# A Nanobody on TrmO, Edit by Edit

The target was TrmO, a bacterial enzyme that methylates a modified adenosine in tRNA. The binder was a nanobody of 120 residues. Every structure and every effect described here was computed, and no experiment has confirmed any of it. Numbering ran straight along each chain.

Target sequence: MDDRVFEIFPVGFVRKRRGNVKIEISKPFLEGLEGIEAFSQIIVLWWFDRNDSPDKRSILKVHPMGDKSNPLRGVFATRSPVRPNLLGLSVCRLLDIRGSVLKLDAIDAFDGTPVIDIKPCSTEEGEMIGKRLA

Starting binder sequence: QVQLQESGGGLVQAGGSLRLSCAASGSTDGILITGWYRQAPGKEREQVAGINSYGETEYADSVKGRFTISRDNDTVYLQMNSLKPEDTAVYYCAAELSSLLRSSPPNQYWGQGTQVTVSS

The predicted pose of the binder on its target:
């Protein structure tokens, strides 16, 4: 089934104000947070909404680091924000939770960025995933 | 643990260009977002542009099409073209850092600012 389309939708949004970094979870999904307080680190899947155009989503090869002297590489061998499905991935320290709000140390998504999903992770897992690619 | 040093400000006539630089030093591996902000006298500080670790960029509506943010290693630039007197402000560089591998109380660091003055 090469024509199948799956629907995804935001479960929350990144909020950044006065140095505070938070995810606000939308009301329909609040019960999904039960138990998350047991974890000090979370994986946040979010949407590169600033690249959500047909032109950018059709790109399958990029020059790594935006450097045209590098040979073209397939987008799946990179973490390029230009790709068919615009999933961003961040590992964040969960500092506090109050109702619908998760306070984070930082996230490399801008204010207002849609959050698609959240998963817990261990410290070792988070360290490996969060390491920046050269 | 991170120091940010702005440079490139100055006096320029309307319609002119300036290029601001923000050099980061210290423990720069944890920088997730670097942004440019500005503050004119008597006004609130406003975000002008930002660039994240993925190379995505964002701009204030007032500067779209005129300003370009870019990054080369640990230096982030703001190319400011078609400058207007309304762009006169102190421009600040700021960085948001991850604390995953380190205990660091501030997750935001600011430069000291650089003055940009656009004369009519």
């Amino acid at each position: 089934m090469d024509d199948r389309v799956f629907e995804i939708f935001p479960v929350g949004f990144v909020r950044k104000r006065r140095g505070n970094v938070k995810i606000e979870i939308s009301k329909p999904f609040l019960e999904g947070l039960e138990g998350i307080e047991a974890f000090s680190q979370i994986i946040v899947l979010w949407w590169f909404d600033r690249n959500d155009s047909p032109d950018k989503r059709s790109i399958l090869k990029v020059h790594p680091m935006g450097d045209k002297s590098n040979p073209l590489r397939g987008v799946f061998a990179t973490r390029s924000p230009v790709r068919p499905n615009l999933l961003g991935l961040s590992v964040c320290r969960l500092l506090d939770i109050r109702g619908s709000v998760l306070k984070l140390d930082a996230i490399d998504a801008f204010d207002g960025t849609p959050v698609i999903d959240i998963k817990p992770c261990s410290t070792e897992e988070g360290e490996m995933i969060g390491k920046r690619l050269a | 643990q991170v120091q940010l040093q702005e440079s490139g400000g100055g006096l320029v006539q309307a319609g002119g260009s300036l290029r601001l630089s923000c050099a980061a030093s210290g423990s720069t591996d944890g920088i997730l977002i670097t942004g440019w902000y500005r503050q004119a006298p008597g006004k609130e500080r406003e975000q002008v542009a930002g660039i994240n670790s993925y190379g995505e960029t964002e701009y204030a509506d007032s500067v779209k099409g005129r300003f370009t943010i870019s990054r080369d290693n640990d230096t982030v630039y703001l190319q400011m073209n078609s400058l207007k007197p309304e762009d006169t402000a102190v421009y600040y560089c700021a960085a948001e850092l991850s604390s995953l591998l380190r205990s660091s109380p501030p997750n935001q660091y600011w430069g000291q600012g650089t003055q940009v003055t656009v004369s009519s």

In the starting model, all three of the binder's loops met the target. From CDR1, L32 and I33 lay on the target's 106–110 loop. From CDR2, Y54 settled among the target's W46, F48, R79 and P81, while E58 formed a salt bridge with R50. From CDR3, E96 paired with the target's K16, S99 hydrogen-bonded around D105, and L100 rested on a strand near V91. This was the first template. Each trial edited the current template, and a variant replaced it only if it was predicted to bind better.

## Trial 1: S53→Y/E56→F/T57→D/S98→I

Three of these edits fell in CDR2 and one in CDR3. In the template, S53 hydrogen-bonded to the target's D108. E56 did the same with N51 and also lay against F48, P81 and F110. T57 and S98 made only faint contact.

The affinity of the S53→Y/E56→F/T57→D/S98→I variant, set against the template's, was predicted to come out far behind. The model placed none of the new side chains with confidence, so their contacts could not be read. One likely factor was phenylalanine's inability to replace E56's hydrogen bond. The template stayed as it was.

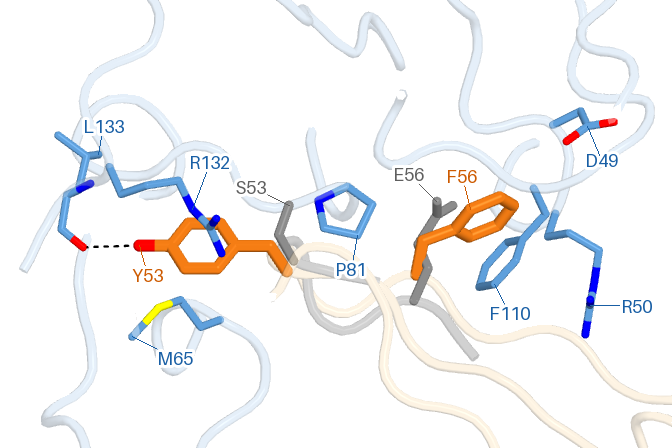
Close-up of S53→Y and E56→F with target residues D49, R50, M65, P81, F110, R132 and L133; old side chains are gray, new ones orange and the target's residues blue. Here and below, any dashes link polar atoms that lie close in one sampled model; the text counts only contacts that most of the models share.

## Trial 2: L32→V/P105→T

L32, in CDR1, packed against the target's A106, I107 and D108. P105, in CDR3, had no steady contact with the target.

Assuming the binder acquired L32→V/P105→T, the complex with the target was predicted to be more stable. V32 kept I107 and D108 but let go of A106, T105 still touched nothing steadily, and L100 lost its contact with C92. These contacts did not explain the gain. The variant became the template, carrying both edits forward.

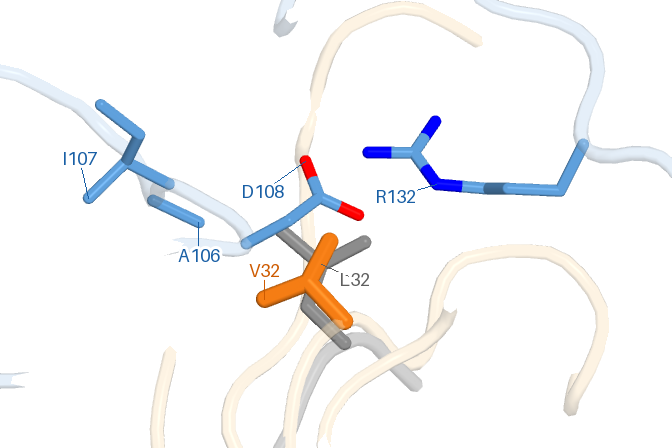
Close-up of L32→V with target residues A106, I107, D108 and R132.

## Trial 3: V32→T/I33→V/E56→G/N107→D

V32 sat on the target's I107 and D108, and its neighbor I33 on D108 and F110. E56 held N51 by a hydrogen bond and packed on F48, P81 and F110. N107, in CDR3, lay against D105.

With V32→T/I33→V/E56→G/N107→D in place, the binder was predicted to underperform the template by a wide margin. T32 and V33 still packed well, but G56 only grazed F48 and F110, and D107 had no steady contact. Nearby, Y54 lost W46 and F48. Removing the whole side chain at 56 probably hurt, though the four edits could not be separated. The template was unchanged.

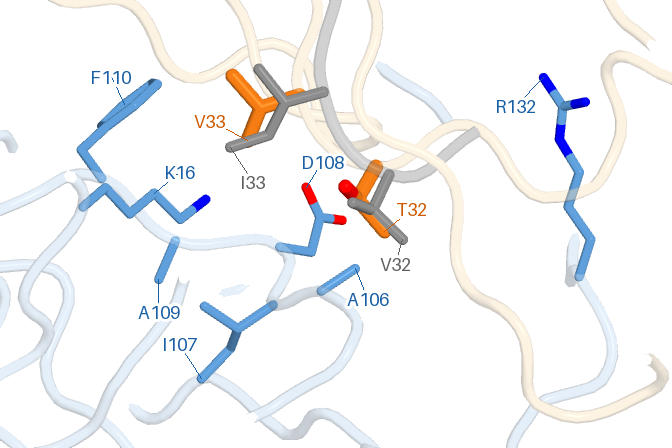
Close-up of V32→T and I33→V with target residues K16, A106, I107, D108, A109, F110 and R132.

## Trial 4: N52→A/Y54→R

Both positions were in CDR2. The N52 side chain hydrogen-bonded to the backbone of the target's D108 and packed on F110. Y54 packed on W46, F48, R79, P81 and D108, and its side chain hydrogen-bonded to the backbone of L89.

In summary, N52→A/Y54→R and predicted binding to the target: direction, strongly downward. A52 retained only weak contact with D108 and F110. R54 kept R79 alone, and the likely problem there was two positive charges side by side. The template held its place.

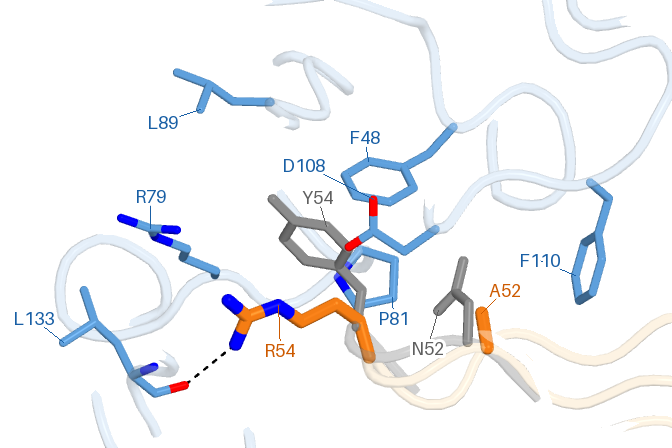
Close-up of N52→A and Y54→R with target residues F48, R79, P81, L89, D108, F110 and L133.

## Trial 5: Y54→S/N107→W

Y54 came up again, with the same broad set of target contacts. N107 rested on the target's D105.

Y54→S/N107→W, when placed in the template, was predicted to shift binding to the target unfavorably, and by a large amount. Neither new side chain had a trustworthy position. Serine is far too small to fill a tyrosine's space, which may account for part of the loss; the share due to W107 was unknown. The template stayed.

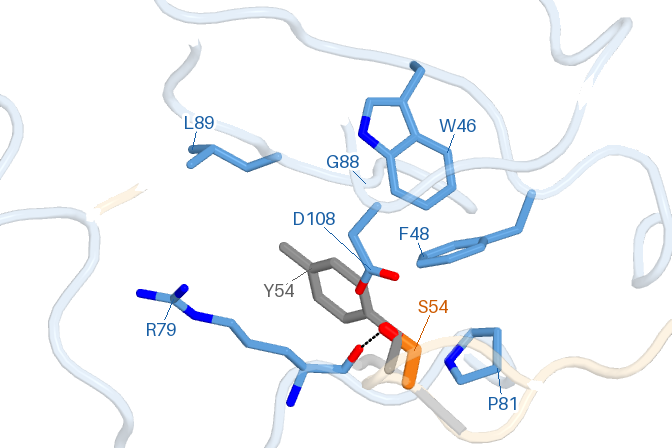
Close-up of Y54→S with target residues W46, F48, R79, P81, G88, L89 and D108.

## Trial 6: L101→F/P106→N

Both edits were in CDR3. L101 made slight contact with the target's E127, and P106 had no steady partner.

The affinity of the L101→F/P106→N variant, set against the template's, was predicted to come out ahead. F101 now packed on E127, G130 and K131, and N107's side chain gained a hydrogen bond to the backbone of G19 while losing its packing on D105. N106 still touched nothing steadily. The larger aromatic ring plausibly helped by covering more of the target, although P106→N was never tested apart from it. Both edits joined the template.

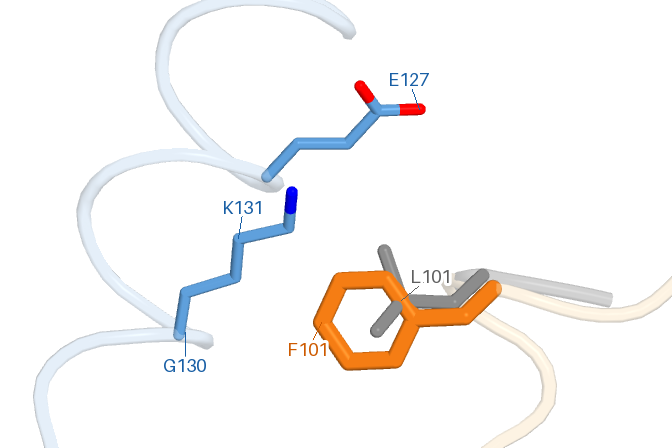
Close-up of L101→F with target residues E127, G130 and K131.

## Trial 7: L100→I/F101→L

L100 packed on the target's Q41 and V91. F101 covered E127, G130 and K131.

Assuming the binder acquired L100→I/F101→L, the complex with the target was predicted to be about as stable as before. I100 kept its two partners and added C92, R93 and G126, while L101 was left with G130 only. E96 also lost its packing on K16. Gains at 100 may have offset losses at 101. With no improvement, the template kept L100 and F101.

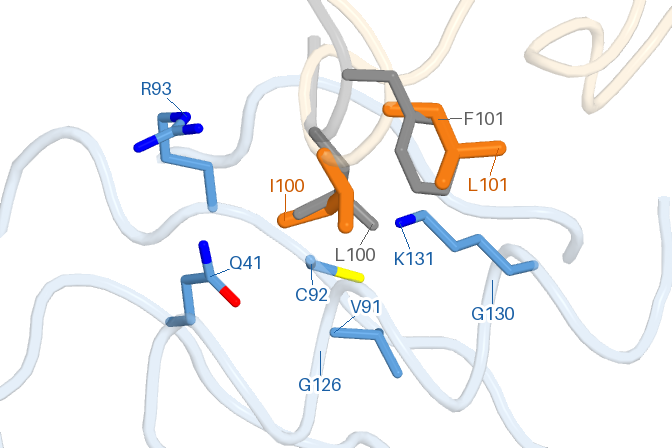
Close-up of L100→I and F101→L with target residues Q41, V91, C92, R93, G126, G130 and K131.

## Trial 8: N52→Y/E58→Q

N52 still bonded to the D108 backbone and packed on F110. E58, also in CDR2, formed a salt bridge with the target's R50 and packed on F110.

With N52→Y/E58→Q in place, the binder was predicted to underperform the template badly. Neither new side chain was placed reliably. Glutamine carries no charge and so cannot form the salt bridge with R50, a probable part of the cost. The template was kept.

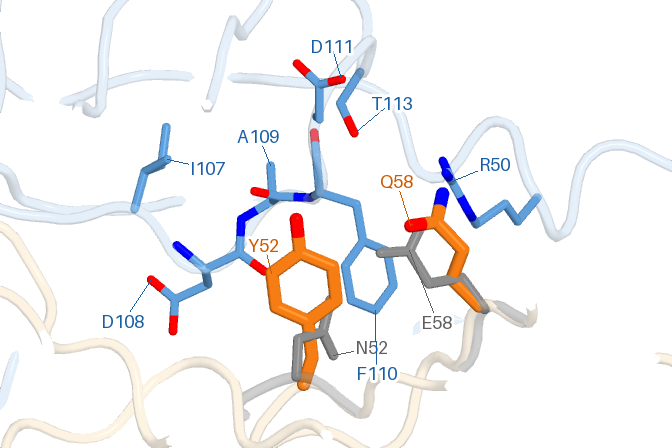
Close-up of N52→Y and E58→Q, with the variant laid onto the earlier design's pose, and target residues R50, I107, D108, A109, F110, D111 and T113.

## Trial 9: G50→P/L97→P

G50, in CDR2, brushed the target's F110. L97, in CDR3, brushed D105 and A106.

In summary, G50→P/L97→P and predicted binding to the target: direction, steeply downward. P50 did pack on F110, but P97 lost steady contact. Next door, E96 lost its packing on K16 and A106 and its hydrogen bond to the I107 backbone. Proline is rigid, and at 97 it may have disturbed E96. The template did not change.

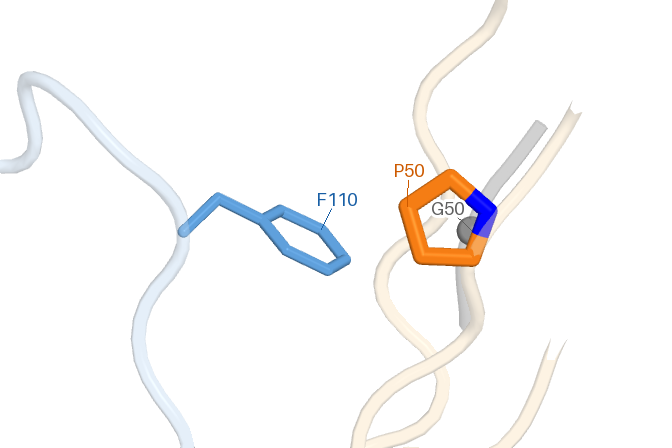
Close-up of G50→P with target residue F110.

## Trial 10: D29→S/S99→T/R102→T/S104→D

S99 was the busy position here, hydrogen-bonding to the target's R93 and D105 through both backbone and side chain and packing on D105. R102 lightly touched R93. D29, in CDR1, and S104, in CDR3, had no steady contacts.

D29→S/S99→T/R102→T/S104→D, when placed in the template, was predicted to shift binding to the target favorably. T99 preserved every contact of S99, T102 still touched R93 lightly, and S29 gained a faint touch on R132. Contacts this similar did not explain the improvement, and no single edit could be credited. All four entered the template.

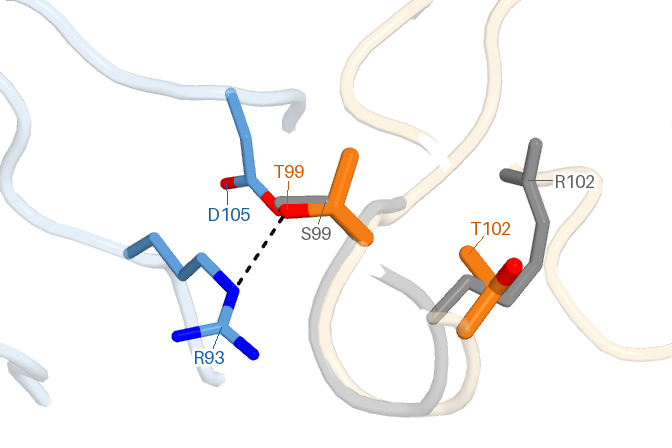
Close-up of S99→T and R102→T with target residues R93 and D105.

## Trial 11: T57→I/E96→D

T57 lightly touched the target's R50 and F110. E96 formed a salt bridge with K16, packed on K16 and A106, and hydrogen-bonded to the backbone of I107.

The affinity of the T57→I/E96→D variant, set against the template's, was predicted to come out far behind. No reliable contacts could be read for either new residue. Aspartate has glutamate's charge on a shorter side chain, so it may not have reached the same partners. The template stood.

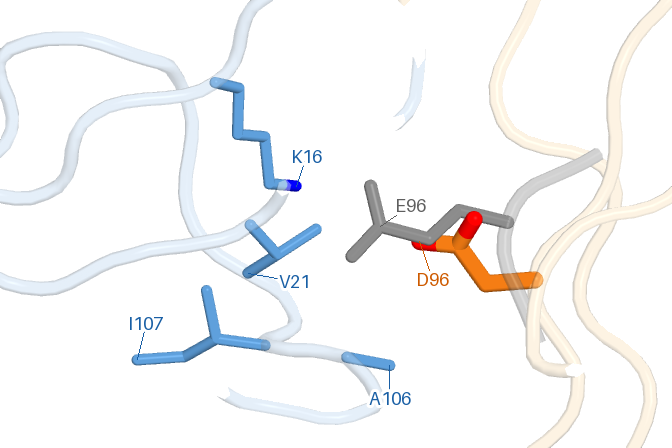
Close-up of E96→D with target residues K16, V21, A106 and I107.

## Trial 12: L100→Q/N107→D

L100 packed on the target's Q41 and V91. The N107 side chain hydrogen-bonded to the backbones of G19 and D105.

Assuming the binder acquired L100→Q/N107→D, the complex with the target was predicted to be much less stable. Q100 stayed on V91 and bonded to its backbone, but lost Q41. D107 only skimmed G19 and D105. A negative charge placed near the target's D105 was a plausible cost, though the two edits were not separated. The template remained.

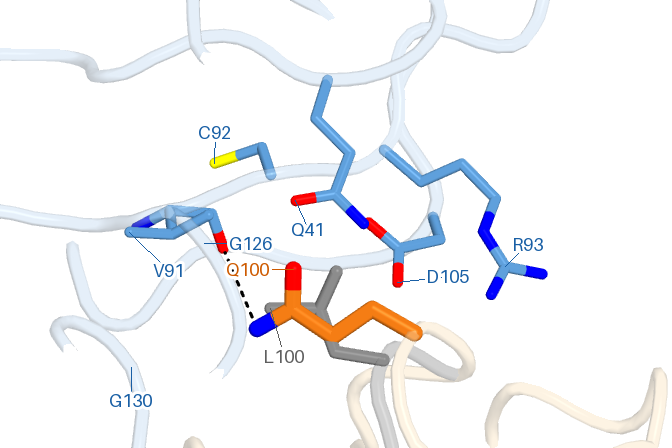
Close-up of L100→Q with target residues Q41, V91, C92, R93, D105, G126 and G130.

## Trial 13: S29→D/E56→R

S29 faintly touched the target's R132. E56 kept its hydrogen bond to N51 and its packing on F48, P81 and F110.

With S29→D/E56→R in place, the binder was predicted to fall far short of the template. The backbones of D29 and I31 gained hydrogen bonds to R132. R56, however, packed only on F48 and V82, and Y54 lost W46 and F48. Reversing the charge at 56 removed the bond to N51, a likely contributor. The template was retained.

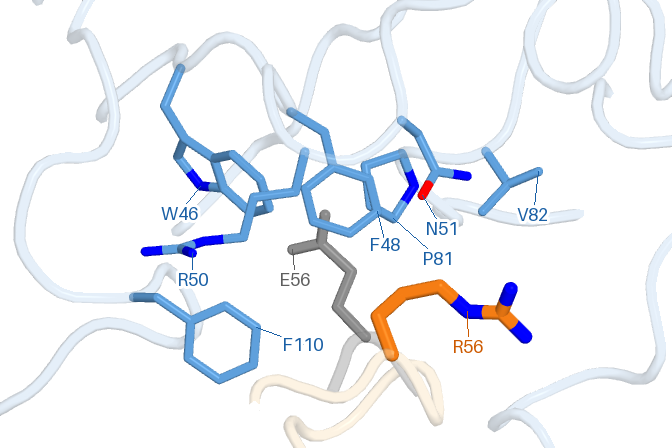
Close-up of E56→R with target residues W46, F48, R50, N51, P81, V82 and F110.

## Trial 14: S29→Q/S98→F

Both serines had light contacts: S29 with the target's R132, and S98 with D105 and A106.

In summary, S29→Q/S98→F and predicted binding to the target: direction, sharply downward. The model settled on no dependable position for either residue. Phenylalanine is much bulkier than serine and may not have fitted at 98. The template was left alone.

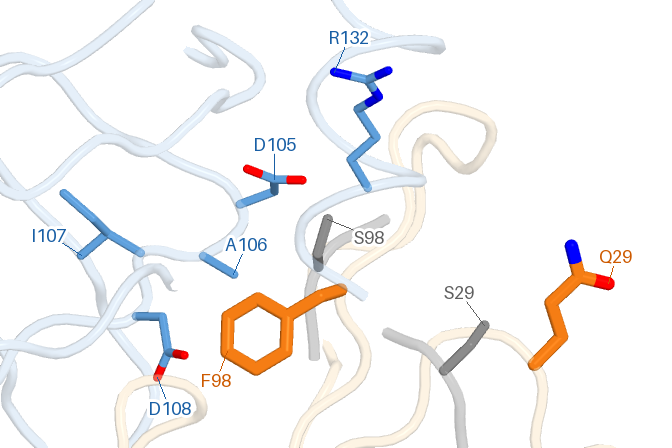
Close-up of S29→Q and S98→F with target residues D105, A106, I107, D108 and R132.

## Trial 15: V32→T/I33→W/Y54→K/L100→M

These edits touched all three loops. V32 packed on the target's I107 and D108, I33 on D108 and F110, and L100 on Q41 and V91. Y54 had its usual wide set of contacts around W46, F48, R79 and P81.

V32→T/I33→W/Y54→K/L100→M, when placed in the template, was predicted to shift binding to the target very unfavorably. None of the four was placed with confidence. Lysine at 54 would bring a positive charge toward R79 and lose the aromatic ring, a probable part of the damage. The template did not move.

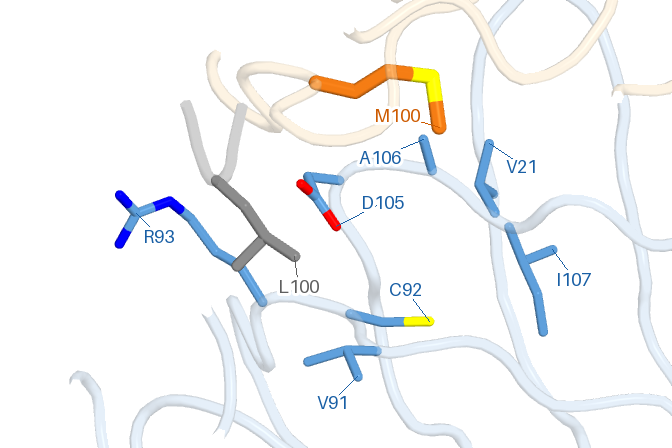
Close-up of L100→M, with the variant laid onto the earlier design's pose, and target residues V21, V91, C92, R93, D105, A106 and I107.

## The design that stood at the end

The best design overall was the template set in trial 10. It carried D29→S, L32→V, S99→T, L101→F, R102→T, S104→D, P105→T and P106→N, and it was predicted to bind far better than the start.

Final binder sequence: QVQLQESGGGLVQAGGSLRLSCAASGSTSGIVITGWYRQAPGKEREQVAGINSYGETEYADSVKGRFTISRDNDTVYLQMNSLKPEDTAVYYCAAELSTLFTSDTNNQYWGQGTQVTVSS

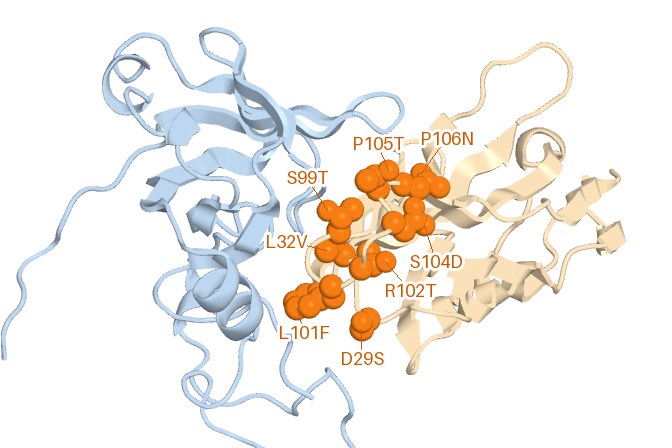
The whole final complex, with the target pale blue, the binder pale orange, and the side chains that differ from the start shown as orange spheres.

## What this target wants from a binder

The predictions favored a broad aromatic side chain at 54, in reach of the target's W46, F48, R79 and P81. Serine, arginine and lysine there all came with large losses, always alongside other edits. Positive charge looked especially doubtful so near R79.

They also favored acids at three places: E56 by N51, E58 by R50, and E96 by K16. Every variant that altered one of them fell far behind, and even the shorter acid at 96 came with a large loss. N52, which held the D108 backbone, was best left as asparagine.

Position 100 favored a branched aliphatic residue against Q41 and V91. Leucine and isoleucine looked interchangeable, while the glutamine and methionine variants did poorly in mixed company. At 32, valine arrived with a gain, and threonine appeared only in losing sets. At 101, phenylalanine widened the contact, but the even result with leucine there, alongside I100, left its value uncertain. At 99, a small hydroxyl residue, serine or threonine, kept the bonds to R93 and D105.

Near D105, the predictions favored keeping N107 over aspartate or tryptophan. Light contact did not mean freedom: bulky residues at 98 and prolines at 50 and 97 all came in variants that lost heavily. Safer ground seemed to lie at 102, 104, 105 and 106, at the edge of the interface, where edits came only in variants that improved, though none was tested alone.